Scientist: How does an antibody grip a surface where nonpolar side chains lie among lysines and exposed backbone? That is the problem posed by this DUF2795 domain-containing protein from Methanobacterium.

The target is: MRGGENLAQKRQKRFNVSPAQVEKSIKGTHFPAQKQDLIQRARENHANQDVLKVLENMPDKQFNSPVDISKAMGKM

The starting Fv is: VH: QVQLVQSGAEVKKPGASVKVSCKASGYTFTIGKINWVRQAPGQGLEWMGWIKVRIGFTNYAQKVQGRVTMTADTSTSTAYMDLRSLRSDDTAVYYCARKYRKRKSGEVTEKEVWGQGTTVTVSS VL: DIVMTQTPLSLSVTPGQPASISCKSSQSLVDSDGEADRYWYLQKPGQPPQLLIYEDSNRASGVPDRFSGSGSGTDFTLKISRVEAEDVGIYYCMQRLAGQSTFGQGTKVEIK

Here is the predicted structure of the unmutated complex.
Amino acid sequence: MRGGENLAQKRQKRFNVSPAQVEKSIKGTHFPAQKQDLIQRARENHANQDVLKVLENMPDKQFNSPVDISKAMGKM
Amino acid sequence: QVQLVQSGAEVKKPGASVKVSCKASGYTFTIGKINWVRQAPGQGLEWMGWIKVRIGFTNYAQKVQGRVTMTADTSTSTAYMDLRSLRSDDTAVYYCARKYRKRKSGEVTEKEVWGQGTTVTVSS
Amino acid sequence: DIVMTQTPLSLSVTPGQPASISCKSSQSLVDSDGEADRYWYLQKPGQPPQLLIYEDSNRASGVPDRFSGSGSGTDFTLKISRVEAEDVGIYYCMQRLAGQSTFGQGTKVEIK
Repeated sequence: MRGGENLAQKRQKRFNVSPAQVEKSIKGTHFPAQKQDLIQRARENHANQDVLKVLENMPDKQFNSPVDISKAMGKM
Repeated sequence: QVQLVQSGAEVKKPGASVKVSCKASGYTFTIGKINWVRQAPGQGLEWMGWIKVRIGFTNYAQKVQGRVTMTADTSTSTAYMDLRSLRSDDTAVYYCARKYRKRKSGEVTEKEVWGQGTTVTVSS
Repeated sequence: DIVMTQTPLSLSVTPGQPASISCKSSQSLVDSDGEADRYWYLQKPGQPPQLLIYEDSNRASGVPDRFSGSGSGTDFTLKISRVEAEDVGIYYCMQRLAGQSTFGQGTKVEIK
């Protein structure tokens, strides 16, 4: 993105996070995992702040497989 | 009191883009999701996707994946749906709908409010 | 792809008589948590859709108690105990699975 965009345009772009981006950010997670394990993995994979914010909003539960994560994202 | 007011009708050529706006009032805009649903003339309802407003998390229908972008501007309480590479079969009324779901002690309450619809006509 | 099949597609009802609309999914709609993500909508002539029933059997605010929903497995049903003139329109079932929402094709209800 060019640095001349106004604040409203930047905010709109920063809030557009897809399930595929989230899934990429947590690649390599060992299960079972807690929400904090997902966030830590995402930081290790250099996820941006917008992706981290989505992970922080995941339900605070144990995830036993990637399927549990996909289900939780779809219910958000 | 809760209200969603959409932008006016659009006429477009194939290959163009359209951006429909949905201005919310009467509730805290960042609470809940905005869904987008379309209805081709004489046809049923087709879900296009949603945006969870507070965090900008989006989920799109597979049929429109890659052509649609849903955004929200919290400073104006307005959601947007941008559909690109328009085809004649994108001719439809496009609705935004606010979906709010609250779970309390195992009980679920859901509320929905719909916009008035925006007619988009794609013709050569 | 999940296919939602509504029956009947059209229904002509004498006022005061009951009506029943069925929706069948090509796949199970109950996830491992036991949650039902099944919905009914009414679209009156010239209006946007409105939510009638959420999670199988819960009536949305302002929906009369003559409307009831039920479901199990791949089937769910909307019943109207006594059809009134204001109930005319197109009824849609909807389900959500894996973050995707799918509507049925609609059932037109009219008064004869």

Colleague: The site spans helices and loops, and our numbering runs sequentially along each chain. All structures and binding effects here are computed predictions, not measurements.

Scientist: In the first trial, might VH Ile55→Arg be expected to bind more poorly?

Colleague: Yes, far poorer binding is expected. Ile55, in CDR-H2, rests against target Lys53, Val54 and Asn57, and with arginine no reliable complex emerges. A positive charge probably sits badly beside a lysine and a valine.

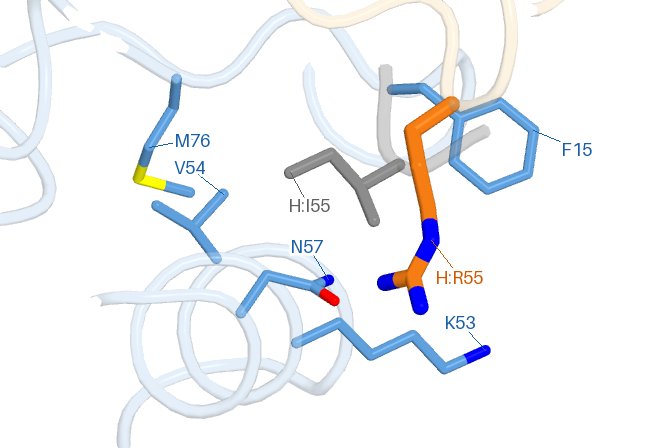
VH Ile55→Arg near target Lys53, Val54 and Asn57, with the old side chain gray, the new one orange and target residues blue. Each close-up shows one of several predicted models, with close polar atoms joined by dashes; some don't hold up in repeat predictions, and the text doesn't count them.

Scientist: Suppose VL Asp31→Phe were present. Would this become a poorer binder?

Colleague: Yes, a poorer one is predicted. This CDR-L1 aspartate touches target Lys71 and forms a salt bridge with Lys75. Phenylalanine reaches target Val67 instead, which apparently cannot repay the lost charge pairing.

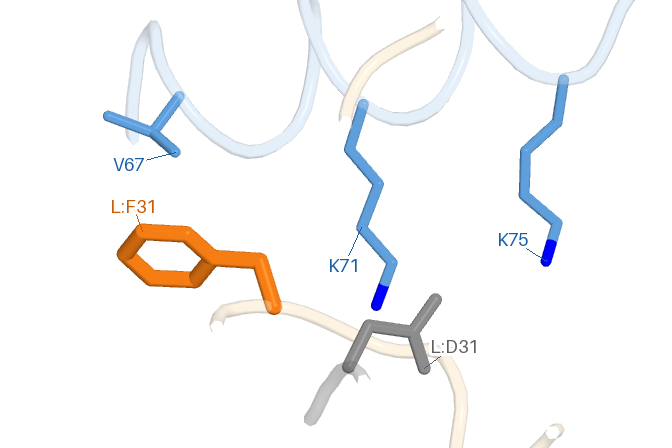
VL Asp31→Phe with target Val67, Lys71 and Lys75.

Scientist: Does VH Lys33→Pro represent an improvement?

Colleague: No, a large predicted regression. Lys33, in CDR-H1, lies against target Met76 and hydrogen-bonds to its backbone. Proline cannot donate that bond and may distort the loop, and the variant finds no dependable binding position.

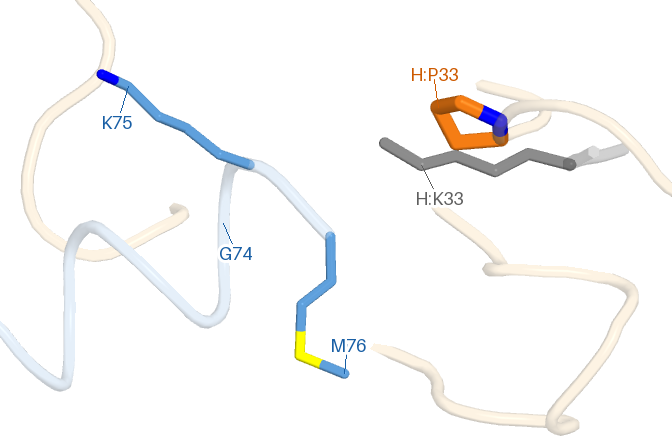
VH Lys33→Pro with target Gly74, Lys75 and Met76.

Scientist: Say whether VH Phe57→Gln with VL Ser32→Ile hurts or helps.

Colleague: The pair hurts predicted binding badly, leaving the placement uncertain. Phe57 covers target Val17, Ser18, Pro19, Val54, Met73 and Met76, whereas Ser32 only grazes Lys71. A polar amide on that largely nonpolar patch is the likelier cause, though the substitutions are not separated.

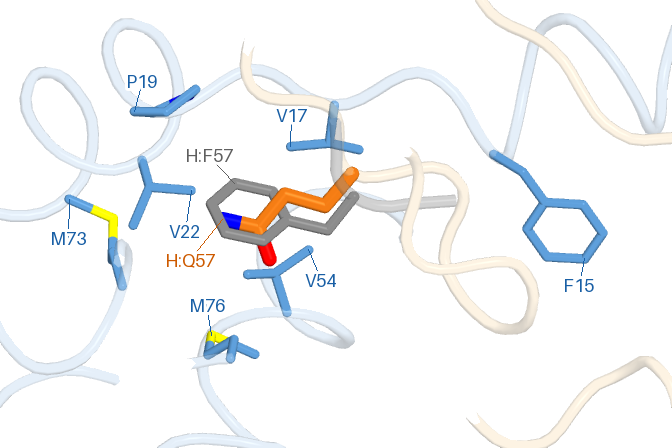
VH Phe57→Gln, overlaid on the earlier pose, with target Val17, Val54, Met73 and Met76.

Scientist: Is it true that VL Ala98→Leu would leave binding unaffected?

Colleague: No, predicted binding rises. Alanine, in CDR-L3, makes no lasting contact, while leucine reaches target Lys71, plausibly using the hydrocarbon part of its side chain. VL Asp33 loses its salt bridge to Lys75, yet this becomes the current lead.

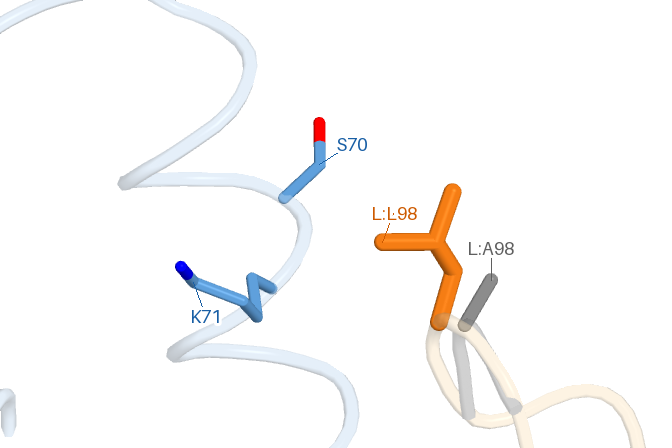
VL Ala98→Leu with target Ser70 and Lys71.

Scientist: Does VH Val53→Thr show enhanced affinity over the current lead?

Colleague: No, predicted affinity is diminished. Valine just brushes target Arg14, threonine has no persistent partner, and VH Trp50 loses contact with target Gly74. These small changes do not clearly explain the drop.

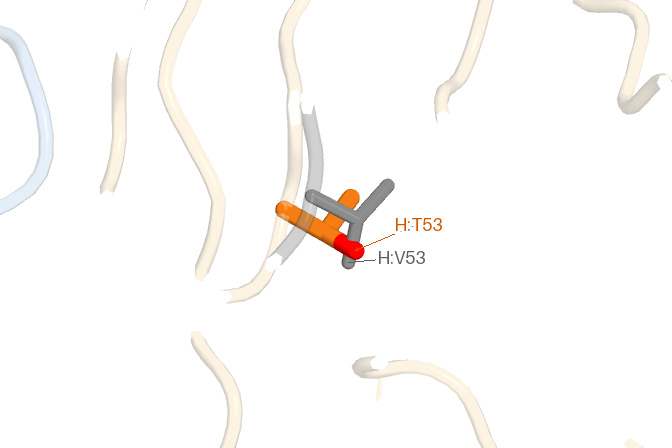
VH Val53→Thr, with no target residue near enough to draw.

Scientist: Might VH Ile55→Tyr and Phe57→Gly, with VL Asp33→Tyr and Arg96→Gly, be expected to bind more poorly?

Colleague: Yes, much poorer binding is expected, with no trustworthy arrangement of the complex. The VL residues had only marginal contacts, while the VH pair covered the patch around target Val54. Glycine leaves it bare and tyrosine may crowd its edge, but the blame cannot be divided.

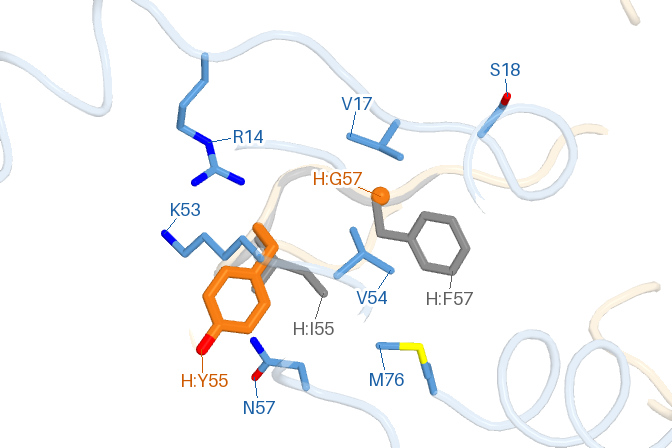
VH Phe57→Gly and Ile55→Tyr, overlaid on the earlier pose, with target Val17, Lys53, Val54 and Met76.

Scientist: Suppose the next trial has VH Phe57→Trp and VL Arg96→Ile. Would that make a poorer binder?

Colleague: Yes, a far poorer one is predicted. Tryptophan keeps target Val54, Met73 and Met76 and gains Phe15, but leaves Pro19 and Val22. Ile96 loses arginine's faint contact with target Gly74 and Lys75. The binder shifts, VH Ile55 leaves Val54, and VH Lys33 moves its hydrogen bond from Met76 to Gly74. The larger ring may be too bulky.

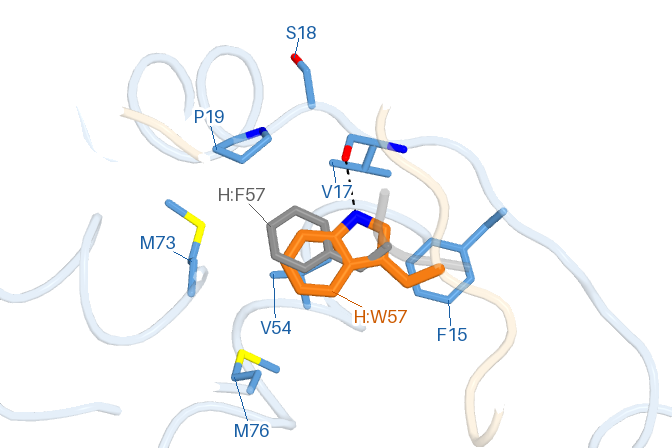
VH Phe57→Trp with target Phe15, Val17, Val54, Met73 and Met76.

Scientist: Does VH Phe57→Leu with Thr58→Val represent an improvement?

Colleague: Yes, a predicted improvement, and it becomes the current lead. Leucine covers less than phenylalanine but retains target Val54, Met73 and Met76. Valine gives up threonine's extra hydrogen bond to target Val17 while keeping the backbone pairing with it and the contact with Asn16. VH Tyr60 gains a hydrogen bond to Asn16. The pair may let the loop seat better, though neither earns the credit alone.

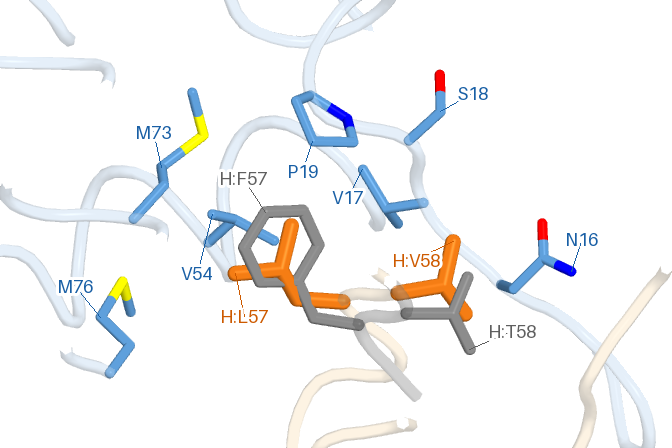
VH Phe57→Leu and Thr58→Val with target Asn16, Val17, Val54, Met73 and Met76.

Scientist: Say whether VH Ile51→Ser, Ile55→Leu and Gly56→Leu, with VL Gly99→Glu, hurt or help.

Colleague: Together they hurt predicted binding. Ser51 makes firmer contact with target Phe15, Leu55 trades Val54 for Met76, and Leu56 adds backbone pairing with Asn16. Glu99 hydrogen-bonds to target Ser70 but approaches Glu23, a like charge. The binder moves, and VH Lys33 and Leu57 lose their hold on Met76. Those losses and the repulsion may outweigh the gains.

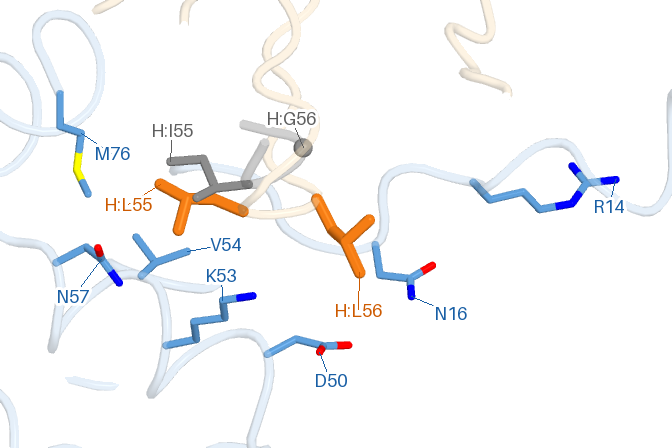
VH Ile55→Leu and Gly56→Leu with target Asn16, Lys53, Val54, Asn57 and Met76.

Scientist: Is it true that VH Arg54→Lys with Leu57→Arg would leave binding unaffected?

Colleague: No, predicted binding drops sharply, and no convincing complex forms. Arg54 was bonding to target Lys53 through its backbone, which lysine could also do. Suspicion therefore falls more on Arg57, which would bring a charge among target Val54, Met73 and Met76.

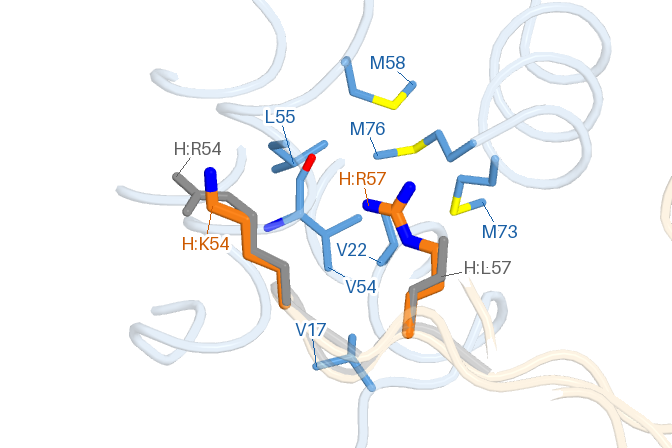
VH Leu57→Arg and Arg54→Lys, overlaid on the earlier pose, with target Val17, Val54, Met73 and Met76.

Scientist: Does VH Ile51→Asn with Ile55→Phe show enhanced affinity over the current lead?

Colleague: No, predicted affinity is greatly diminished. Asn51 loses isoleucine's light touch on target Phe15, and Phe55 exchanges Lys53 for Met76. VH Lys52 gains backbone partners in target Met73 and Gly74, but VH Leu57 and Lys33 lose their links to Met76. The ring may be displacing its neighbors.

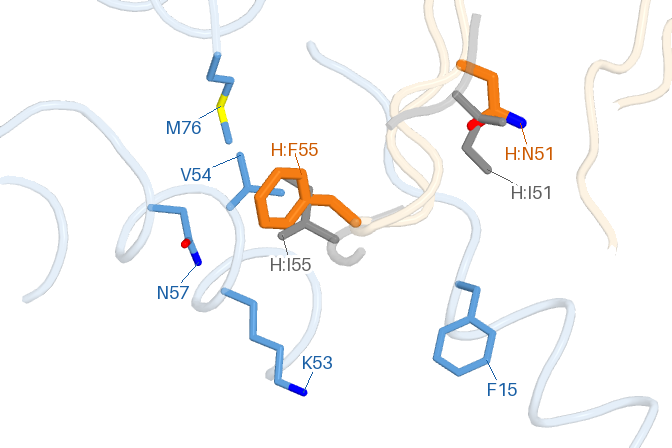
VH Ile55→Phe and Ile51→Asn with target Phe15, Lys53, Val54, Asn57 and Met76.

Scientist: Might VH Lys52→Asn, Val53→Thr, Gly56→Asn and Lys99→Arg together be expected to bind more poorly?

Colleague: No, they should bind better, and this becomes the current lead. Lys52 merely leaned on target Met76, whereas Asn52 hydrogen-bonds to its backbone. VH Lys33 regains side-on contact with Met76 as Leu57 loses it. Asn56 keeps the backbone pairing with target Val17, and Thr53 and Arg99 have no stable partners. The new bond is a plausible but unisolated cause. Thr53 was unfavorable alone earlier, so it may simply be carried along.

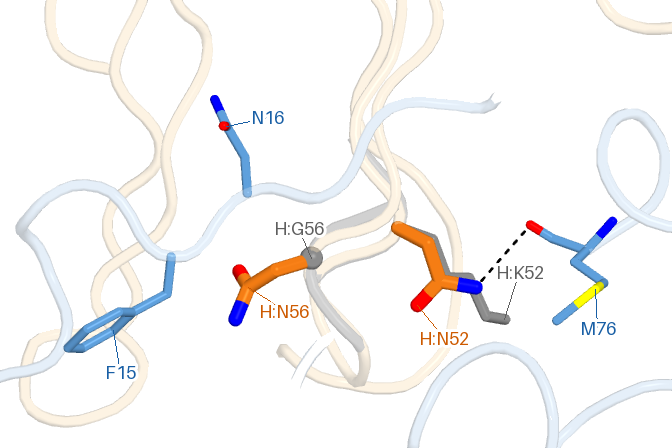
VH Gly56→Asn and Lys52→Asn with target Phe15, Asn16 and Met76.

Scientist: Suppose VH Asn56→Ser and Leu57→Ile were present, with VL Asp33→Ser and Leu98→Asp. Would this become a poorer binder?

Colleague: Yes, a much poorer one is predicted. Ser56 preserves the backbone pairing, but Ile57 gives up target Val17 and Met73 while picking up Met76. Ser33 forfeits the salt bridges that Asp33 makes to target Lys71 and Lys75 in the current lead. Asp98 still touches Lys71 without forming one. Both the nonpolar fit and the charge pairing probably suffer.

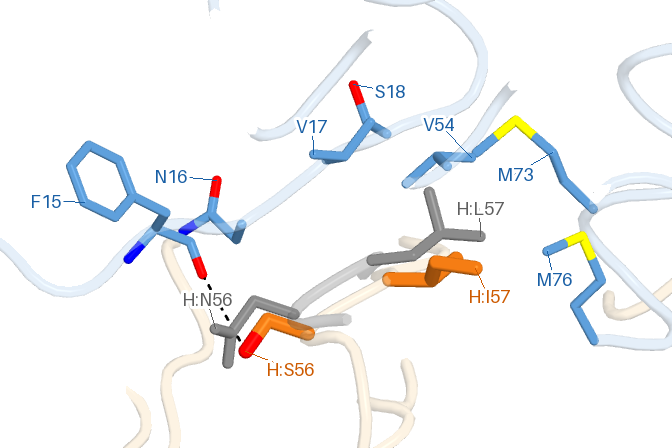
VH Leu57→Ile and Asn56→Ser with target Val17, Val54, Met73 and Met76.

Scientist: Do VH Val58→Ile and Lys111→Gly, with VL Glu35→Asn and Leu98→Gly, represent an improvement?

Colleague: No, a large predicted regression. Ile58 keeps the backbone pairing but contacts target Phe15 instead of Asn16, and position 111 has no regular partner either way. Asn35 loses the salt bridge to target Lys75, and Gly98 loses Lys71. The binder shifts, and VH Ile55 leaves target Lys53 and Val54. A weakened VL grip may contribute.

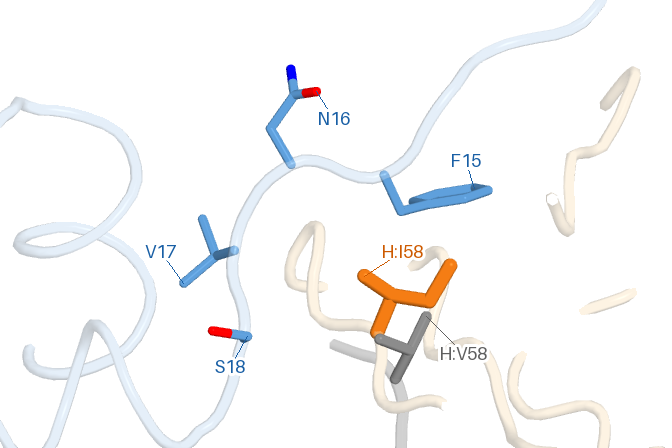
VH Val58→Ile with target Phe15, Asn16, Val17 and Ser18.

Scientist: Which design comes out best overall?

Colleague: The one carrying VL Ala98→Leu and VH Lys52→Asn, Val53→Thr, Gly56→Asn, Phe57→Leu, Thr58→Val and Lys99→Arg. It is predicted to bind far better than the start, with a confidently modeled interface.

Its sequence is: VH: QVQLVQSGAEVKKPGASVKVSCKASGYTFTIGKINWVRQAPGQGLEWMGWINTRINLVNYAQKVQGRVTMTADTSTSTAYMDLRSLRSDDTAVYYCARRYRKRKSGEVTEKEVWGQGTTVTVSS VL: DIVMTQTPLSLSVTPGQPASISCKSSQSLVDSDGEADRYWYLQKPGQPPQLLIYEDSNRASGVPDRFSGSGSGTDFTLKISRVEAEDVGIYYCMQRLLGQSTFGQGTKVEIK

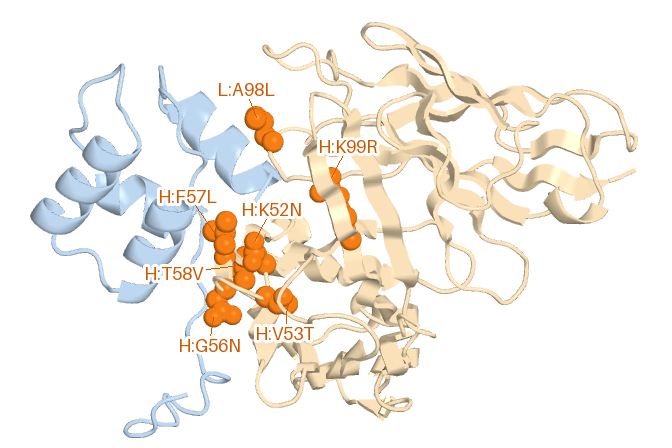
The whole final complex, with the target pale blue, the binder pale orange and side chains that differ from the start as orange spheres.

Scientist: So what does this target want from a binder?

Colleague: The predictions favor moderately sized nonpolar side chains around target Val54, with isoleucine at VH 55 and leucine at VH 57. The backbone at VH 56 and 58 should pair with target Val17, while VH Lys33 and Asn52 donate hydrogen bonds to the backbone of target Gly74 and Met76. Target Lys71 and Lys75 suit acidic residues at VL 31, 33 and 35, with VL Leu98 lying against Lys71.

They disfavor proline at VH 33, removing those acids or Leu98, and arginine or aromatic rings at VH 55. At VH 57, variants with glutamine, arginine, glycine, tryptophan or isoleucine all fare badly. Many of these warnings come from combined substitutions, so they are less certain for any one residue.